User: A proline juts from a helix in the binding site of my target, an EthD family reductase from Hyphomicrobiales. How does my nanobody meet it?

Target: MHKLIALYNHPADIIQFRQHLEQVHLPLVSKFQNLRAMRHAFDIAGGDNSPYYALVECEFDTRDAMQAALDSPEGAAAAADVPNYAAAGVTILTYEVAAQLRCERFSGDAR

Starting nanobody: QVQLQESGGGLVQAGGSLRLSCAASGNIARIPYAGWYRQAPGKEREFVAGISNAGIILYADSVKGRFTISRDNAKNTVYLQMNSLKPEDTAVYYCAVIISVNYSSDVWDLYWGQGTQVTVSS

Modelled complex:
Amino acid sequence: MHKLIALYNHPADIIQFRQHLEQVHLPLVSKFQNLRAMRHAFDIAGGDNSPYYALVECEFDTRDAMQAALDSPEGAAAAADVPNYAAAGVTILTYEVAAQLRCERFSGDAR
Amino acid sequence: QVQLQESGGGLVQAGGSLRLSCAASGNIARIPYAGWYRQAPGKEREFVAGISNAGIILYADSVKGRFTISRDNAKNTVYLQMNSLKPEDTAVYYCAVIISVNYSSDVWDLYWGQGTQVTVSS
């Protein structure tokens, strides 16, 4: 499993940012071939110096599947749209998911 | 560190031409996307043209057939050739680029140029 996370800096106009992301940008991203899941959040919590207001998370089966989506016409359209609403800045991180650890405290069977 | 240097703006009569340049310098491995955006007084910033690392080119409808985007990967430079300019093209033009500093492509950041004024007189 391979993931892409976009971390958005606090926008100057929160209403315009949220509307554009949900109504324009996420529909463009939803057209990616090989996209398995997409999640987003606003008003994310961080440390006192965190610059981030929002995130978008995209999930792919492999790094090659992610790269093919980004190199496609749909990927170019999404990239071209980012500056329309994210003028305050965005940092994009990608990574391979290593392993999941089951938390026994919340398994329900082990209480 | 990455820096963007924009150039090529100015005053031109309607029907004239200008060529904008955006040169990226610093520690750069890849530029997955580069584009031009413009902001007229009292208006929101709008997309003009974009080019991806895969060679996909996009234009706003208002500039198709008049503007041409290109890139020179050896110079890390993106160009906007603007022909048949109209007074409605008057704006500050900004380049925006998404840059990776290593070939693993694990982190990308959005960078903006400082803007260059384009004024088209009637």

Advisor: Structures and outcomes here are all computed, not measured. Numbering is sequential along each chain. That proline, target P83, lies against binder Y37, A96, L110 and W112. The binder's CDR3 pairs backbone to backbone with the target strand V90 to T94, while CDR1 and CDR2 cover the helical surface from D71 to A80. Each design modifies the parent, meaning the best so far.

User: Is R30Q, A54H, V107W, D109M worth synthesizing for tighter binding?

Advisor: No, it is predicted to bind worse. H54 adds a hydrogen bond to target D71 and W107 reaches target T91, but M109 only packs on T91 where aspartate hydrogen-bonded. Position 30 makes no steady contact. The cause is unclear.

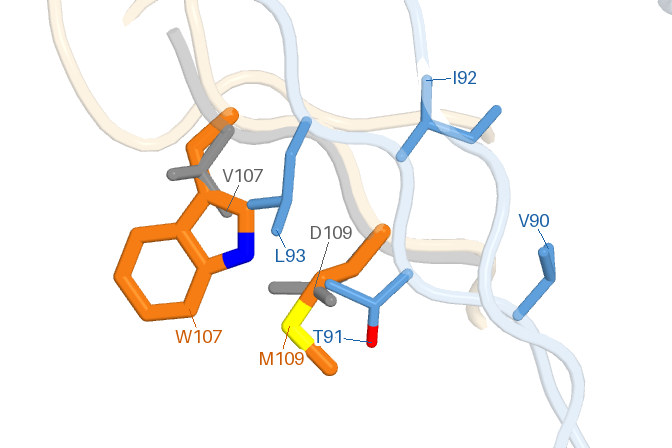
V107W and D109M beside target V90 to L93, with old side chains gray, new ones orange and target residues blue. Only one of the repeated predictions is pictured each time, with dashes for its possible hydrogen bonds; some don't hold up in repeat predictions, and the text doesn't count them.

User: How does Y33Q, S52G stack up against the parent?

Advisor: Far behind in the predictions, with no reliable pose. The parent's CDR1 Y33 covers target A79 and A80, while CDR2 S52 only grazes A76. Small alanines plausibly need a broad ring over them.

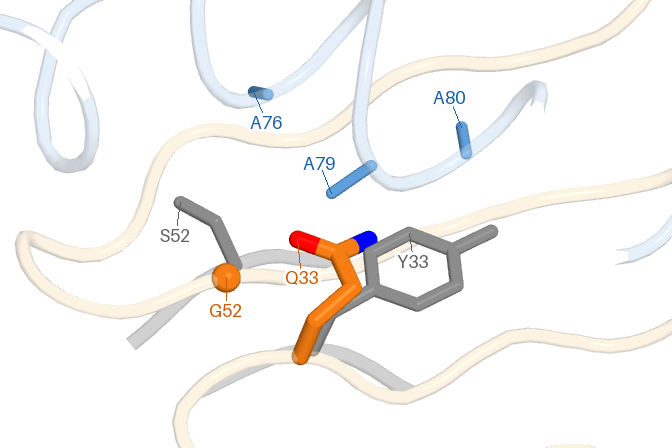
Y33Q and S52G near target A76, A79 and A80.

User: Is L58M, Y103I, D109A, L110T a stronger binder?

Advisor: No, it is predicted to be weaker. M58 extends from target A76 to A77 and A80, and 103 stays free. However, A109 drops the T91 hydrogen bond, T110 loses leucine's P83 packing and V90 backbone bond, and binder W112 stops packing on A87. Those losses probably dominate.

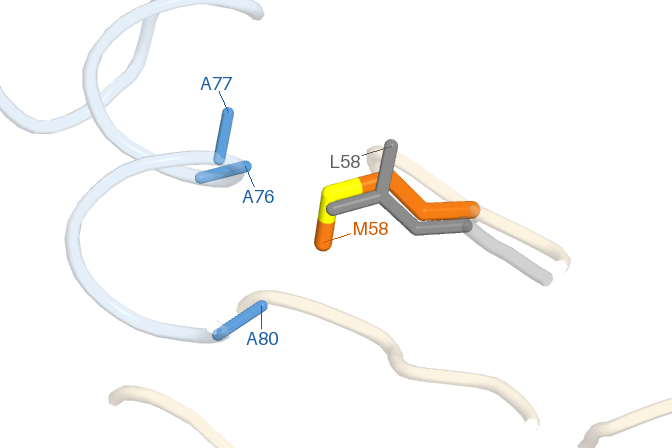
L58M beside target A76, A77 and A80.

User: Is binding preserved with R30V, D106G, D109K, L110E?

Advisor: No, predicted binding falls sharply, and the placement is uncertain. Three substitutions hit the strand-pairing segment. A charge replacing L110 against nonpolar target P83 and V90 is one suspect.

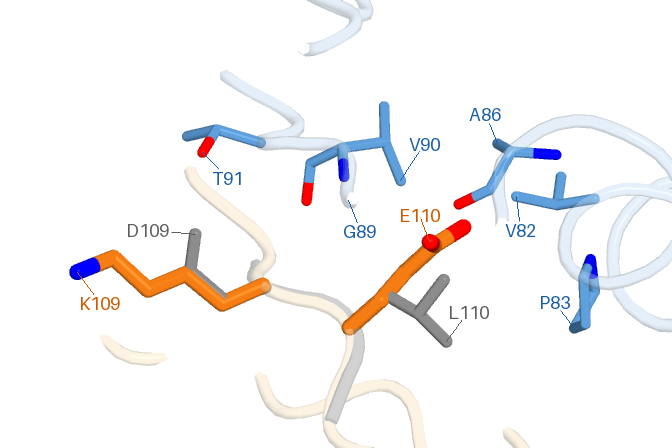
L110E and D109K overlaid on the parent's pose near target P83, V90 and T91.

User: Would Y33E, S52G, I56L, S105G be a gain or a loss?

Advisor: A large predicted loss, without a trustworthy pose. The parent's I56 rests on target P73 and A76, and S105 skims R63 and T94. Removing the Y33 ring again coincides with a steep drop, but so does S52G.

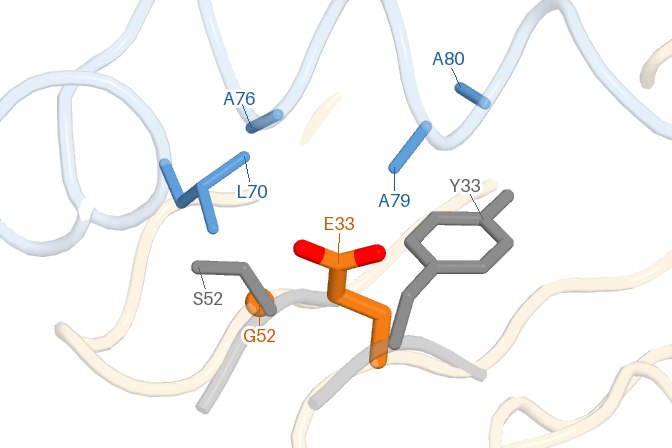
Y33E and S52G overlaid on the parent's pose near target A76, A79 and A80.

User: If I introduce W108M, D109I, does binding go down?

Advisor: No, predicted binding rises greatly, and this becomes the parent. M108 keeps its backbone bond and packing with target I92 but leaves L70. I109 trades the T91 hydrogen bond for a light touch on V90 and T91. Fewer contacts don't explain a gain. Perhaps flexible methionine fits better, or isoleucine's strand preference steadies the pairing.

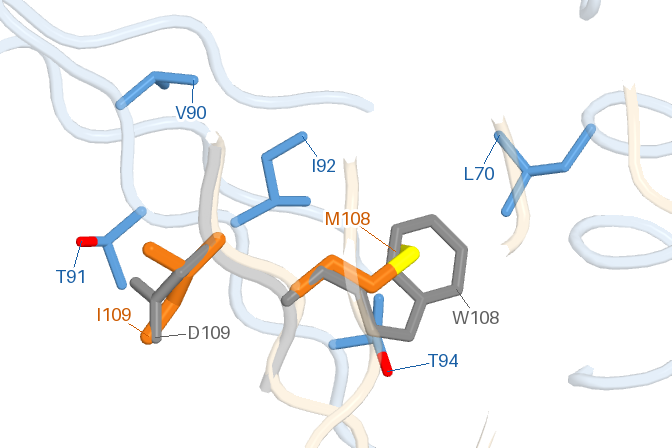
W108M and D109I near target L70, T91 and I92.

User: Is Y33R, L58Y worth making?

Advisor: No, it is expected to bind far worse, and no dependable pose emerges. A charge replaces the ring over target A79 and A80, and a bulkier residue replaces leucine at A76. Either could be responsible.

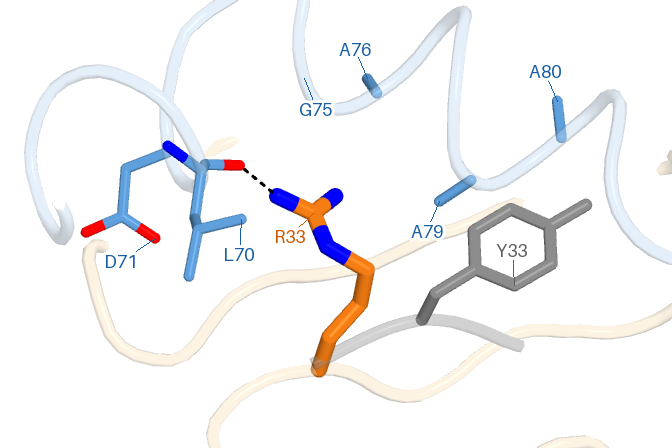
Y33R near target A76, A79 and A80.

User: How does D106N, V107I compare?

Advisor: Roughly level in the predictions, so the parent stays. In this parent, D106 forms a salt bridge with target R63. N106 gives that up but still bonds to T94, and I107 packs on L93 as valine does. The bridge seems dispensable.

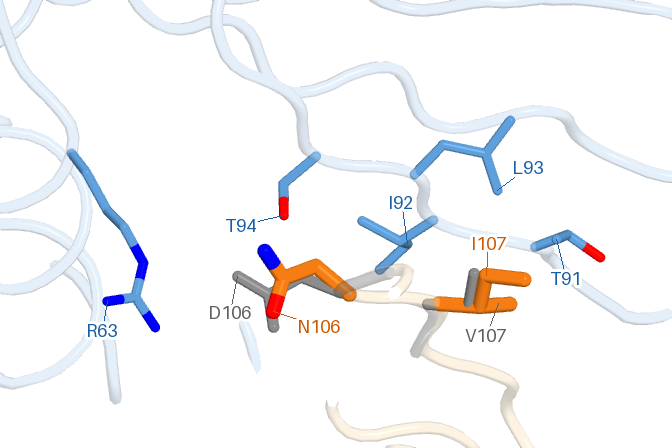
D106N and V107I near target R63, L93 and T94.

User: Is S100R, D106N stronger?

Advisor: No, predicted binding is equivalent. Position 100 has no lasting contact either way. N106 keeps only the backbone pairing with target T94, suggesting that the main chain does much of the work.

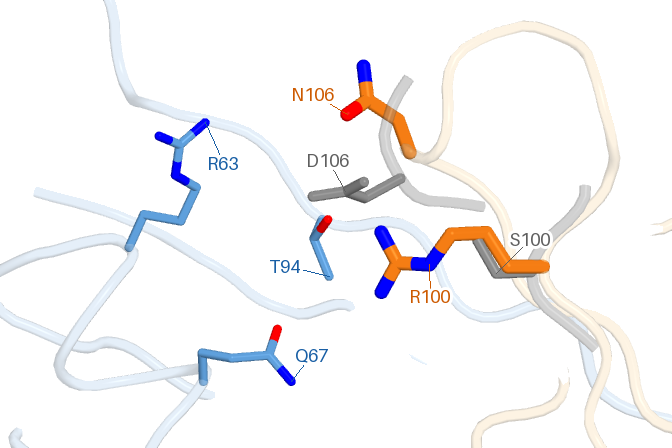
D106N and S100R with target R63, Q67 and T94.

User: Does P32A, V101L, Y103S, D106N preserve binding?

Advisor: It is predicted to improve it, and all four substitutions carry into the new parent. A32 and L101 stay off the target, S103 newly brushes target R63, and N106 bonds to T94 without the salt bridge. Since D106N comes out level in its other pairings, the remaining changes may help, perhaps through loop shape.

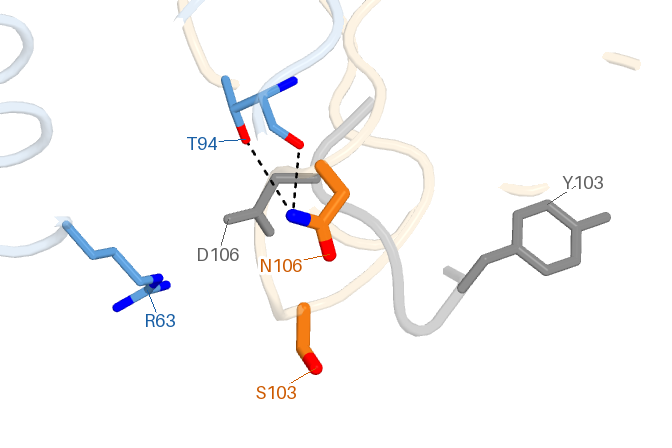
D106N and Y103S near target R63 and T94.

User: Is Y33F, I56T, N106E, V107Y a gain or a loss?

Advisor: A predicted loss. F33 still covers target A79 and A80, E106 restores the R63 bridge, and Y107 adds T91 packing. But the smaller, polar T56 loses S72 and P73, which may outweigh the additions.

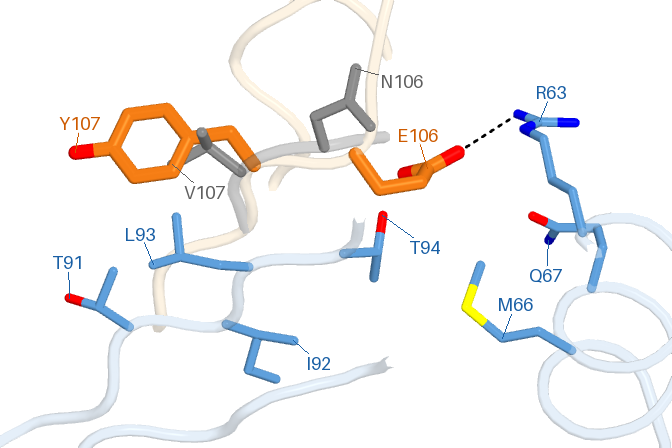
N106E and V107Y near target R63, T91, L93 and T94.

User: Does binding drop with Y33G, S104H, S105P, L110R?

Advisor: Yes, steeply in the predictions, leaving no credible pose. Both the Y33 ring and the L110 hydrophobe disappear. The parent's S104 and S105 make backbone hydrogen bonds to target R63 and T94, which proline could disturb.

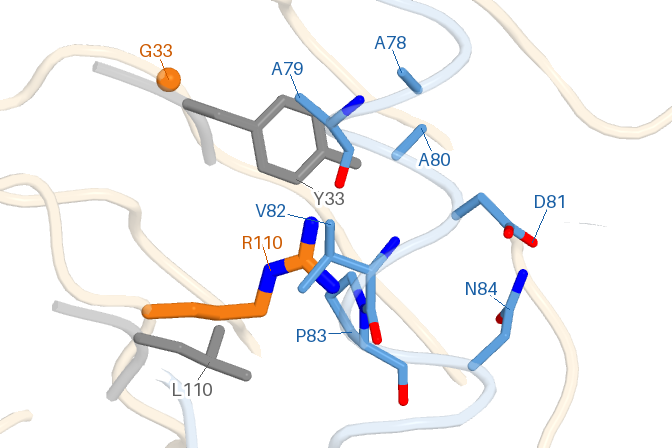
L110R and Y33G overlaid on the parent's pose near target A79, A80 and P83.

User: Should I synthesize A54G, L58F, S105D, L110A?

Advisor: No, its predicted binding is much worse. G54 nearly leaves target D71, F58 adds A77, and D105 retains the T94 bond. A110 keeps its V90 backbone bond but no longer packs on P83 or V90, so pairing alone seems insufficient there.

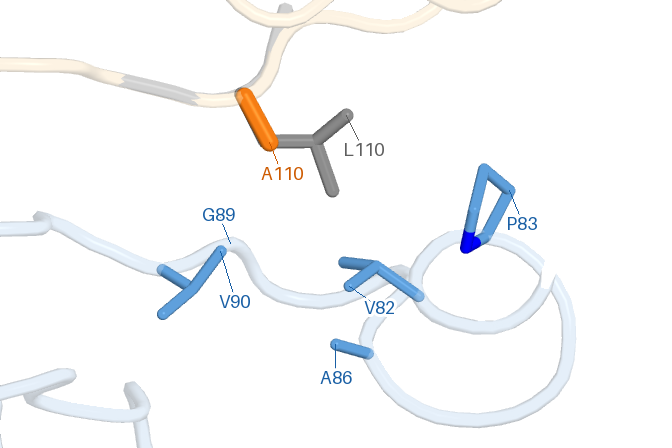
L110A beside target P83 and V90.

User: Where does L58V, S103D, I109Q, L110I stand against the parent?

Advisor: Far behind, by prediction. V58 still meets target A76, but D103 and Q109 lose their light contacts. I110 packs on V82, P83 and G89 without the V90 bond, and hydrogen bonds from binder S104, S105 and W112 vanish. Branching next to the backbone may shift the loop.

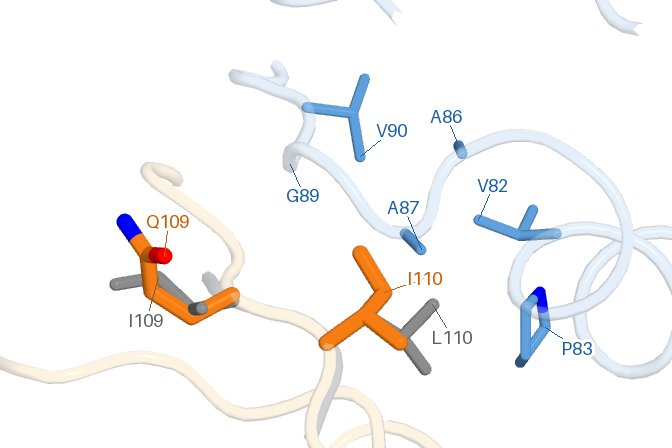
L110I and I109Q near target V82, P83, G89 and V90, with the parent overlaid on the new pose.

User: Is A54K, S103E, N106G, I109N stronger?

Advisor: No, it is modelled as weaker. K54 and E103 add no salt bridges to target D71 or R63. N109 hydrogen-bonds to T91 and G106 still pairs with T94, yet binder S104 and S105 lose their bonds. Glycine may loosen that stretch.

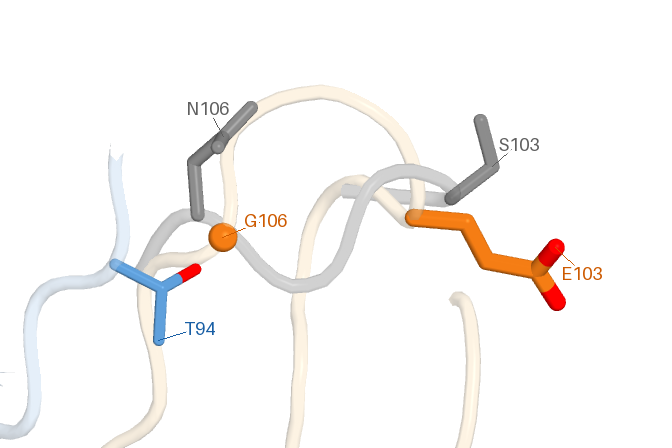
N106G and S103E near target T94.

User: Is binding preserved with N106R, M108I?

Advisor: No, it is predicted to be greatly reduced. R106 keeps only backbone pairing with target T94, while I108 meets I92 as methionine does. The contacts explain little, though repulsion from target R63 or a poorer fit of branched isoleucine is plausible.

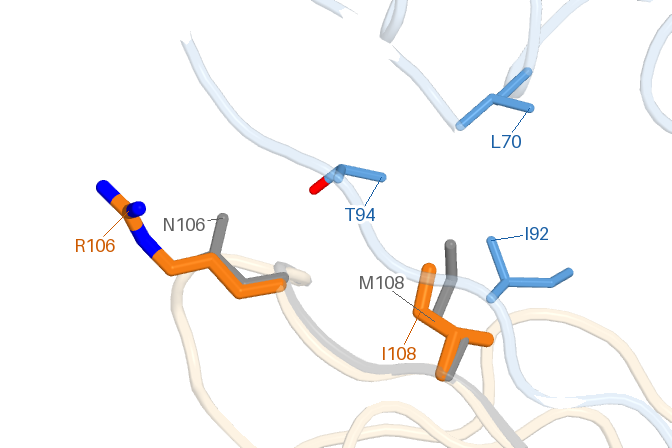
M108I and N106R near target L70, I92 and T94.

User: Would Y33V, S52D, A54Y, N106D be a gain or a loss?

Advisor: A large predicted loss. Y54 hydrogen-bonds to target D71 and D106 regains the R63 bridge. However, V33 no longer reaches A80 and D52 puts acid beside acidic D71, both possible penalties.

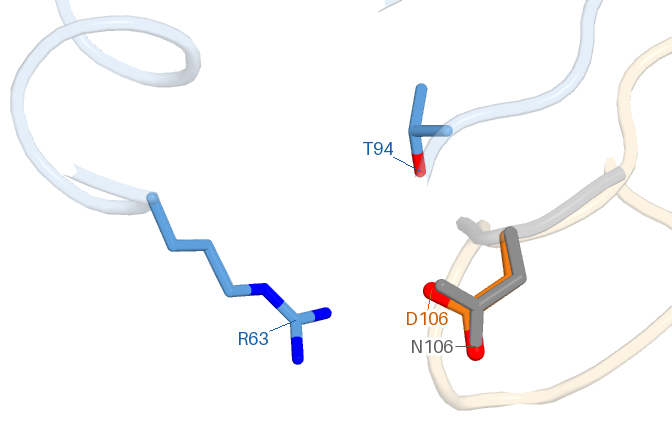
N106D near target R63 and T94.

User: Which design is best overall, and what does this target want?

Advisor: The best carries P32A, V101L, Y103S, D106N, W108M and D109I. It has a confidently modelled interface and is predicted to bind far better than the start.

Sequence: QVQLQESGGGLVQAGGSLRLSCAASGNIARIAYAGWYRQAPGKEREFVAGISNAGIILYADSVKGRFTISRDNAKNTVYLQMNSLKPEDTAVYYCAVIISLNSSSNVMILYWGQGTQVTVSS

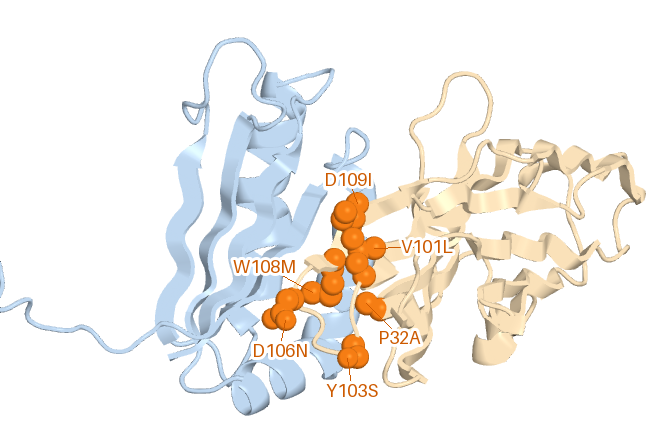
The final complex, target pale blue and binder pale orange, with changed side chains as orange spheres.

Advisor: The predictions favor a CDR3 paired with target T94, I92 and V90 through binder 106, 108 and 110. They favor asparagine or aspartate at 106, a modest hydrophobe at 107, methionine at 108 together with isoleucine at 109, and leucine at 110 against target P83 and V90. On the helical side they favor tyrosine at 33 over target A79 and A80, with aliphatic I56 and L58 on A76. Framework Y37, F47 and W112 also carry the interface but are never varied.

Because substitutions come in groups, individual preferences are inferences. The predictions argue against replacing L110, removing the ring at 33, putting arginine or glycine at 106, and giving up nonpolar packing for extra polar bonds to target D71 or R63.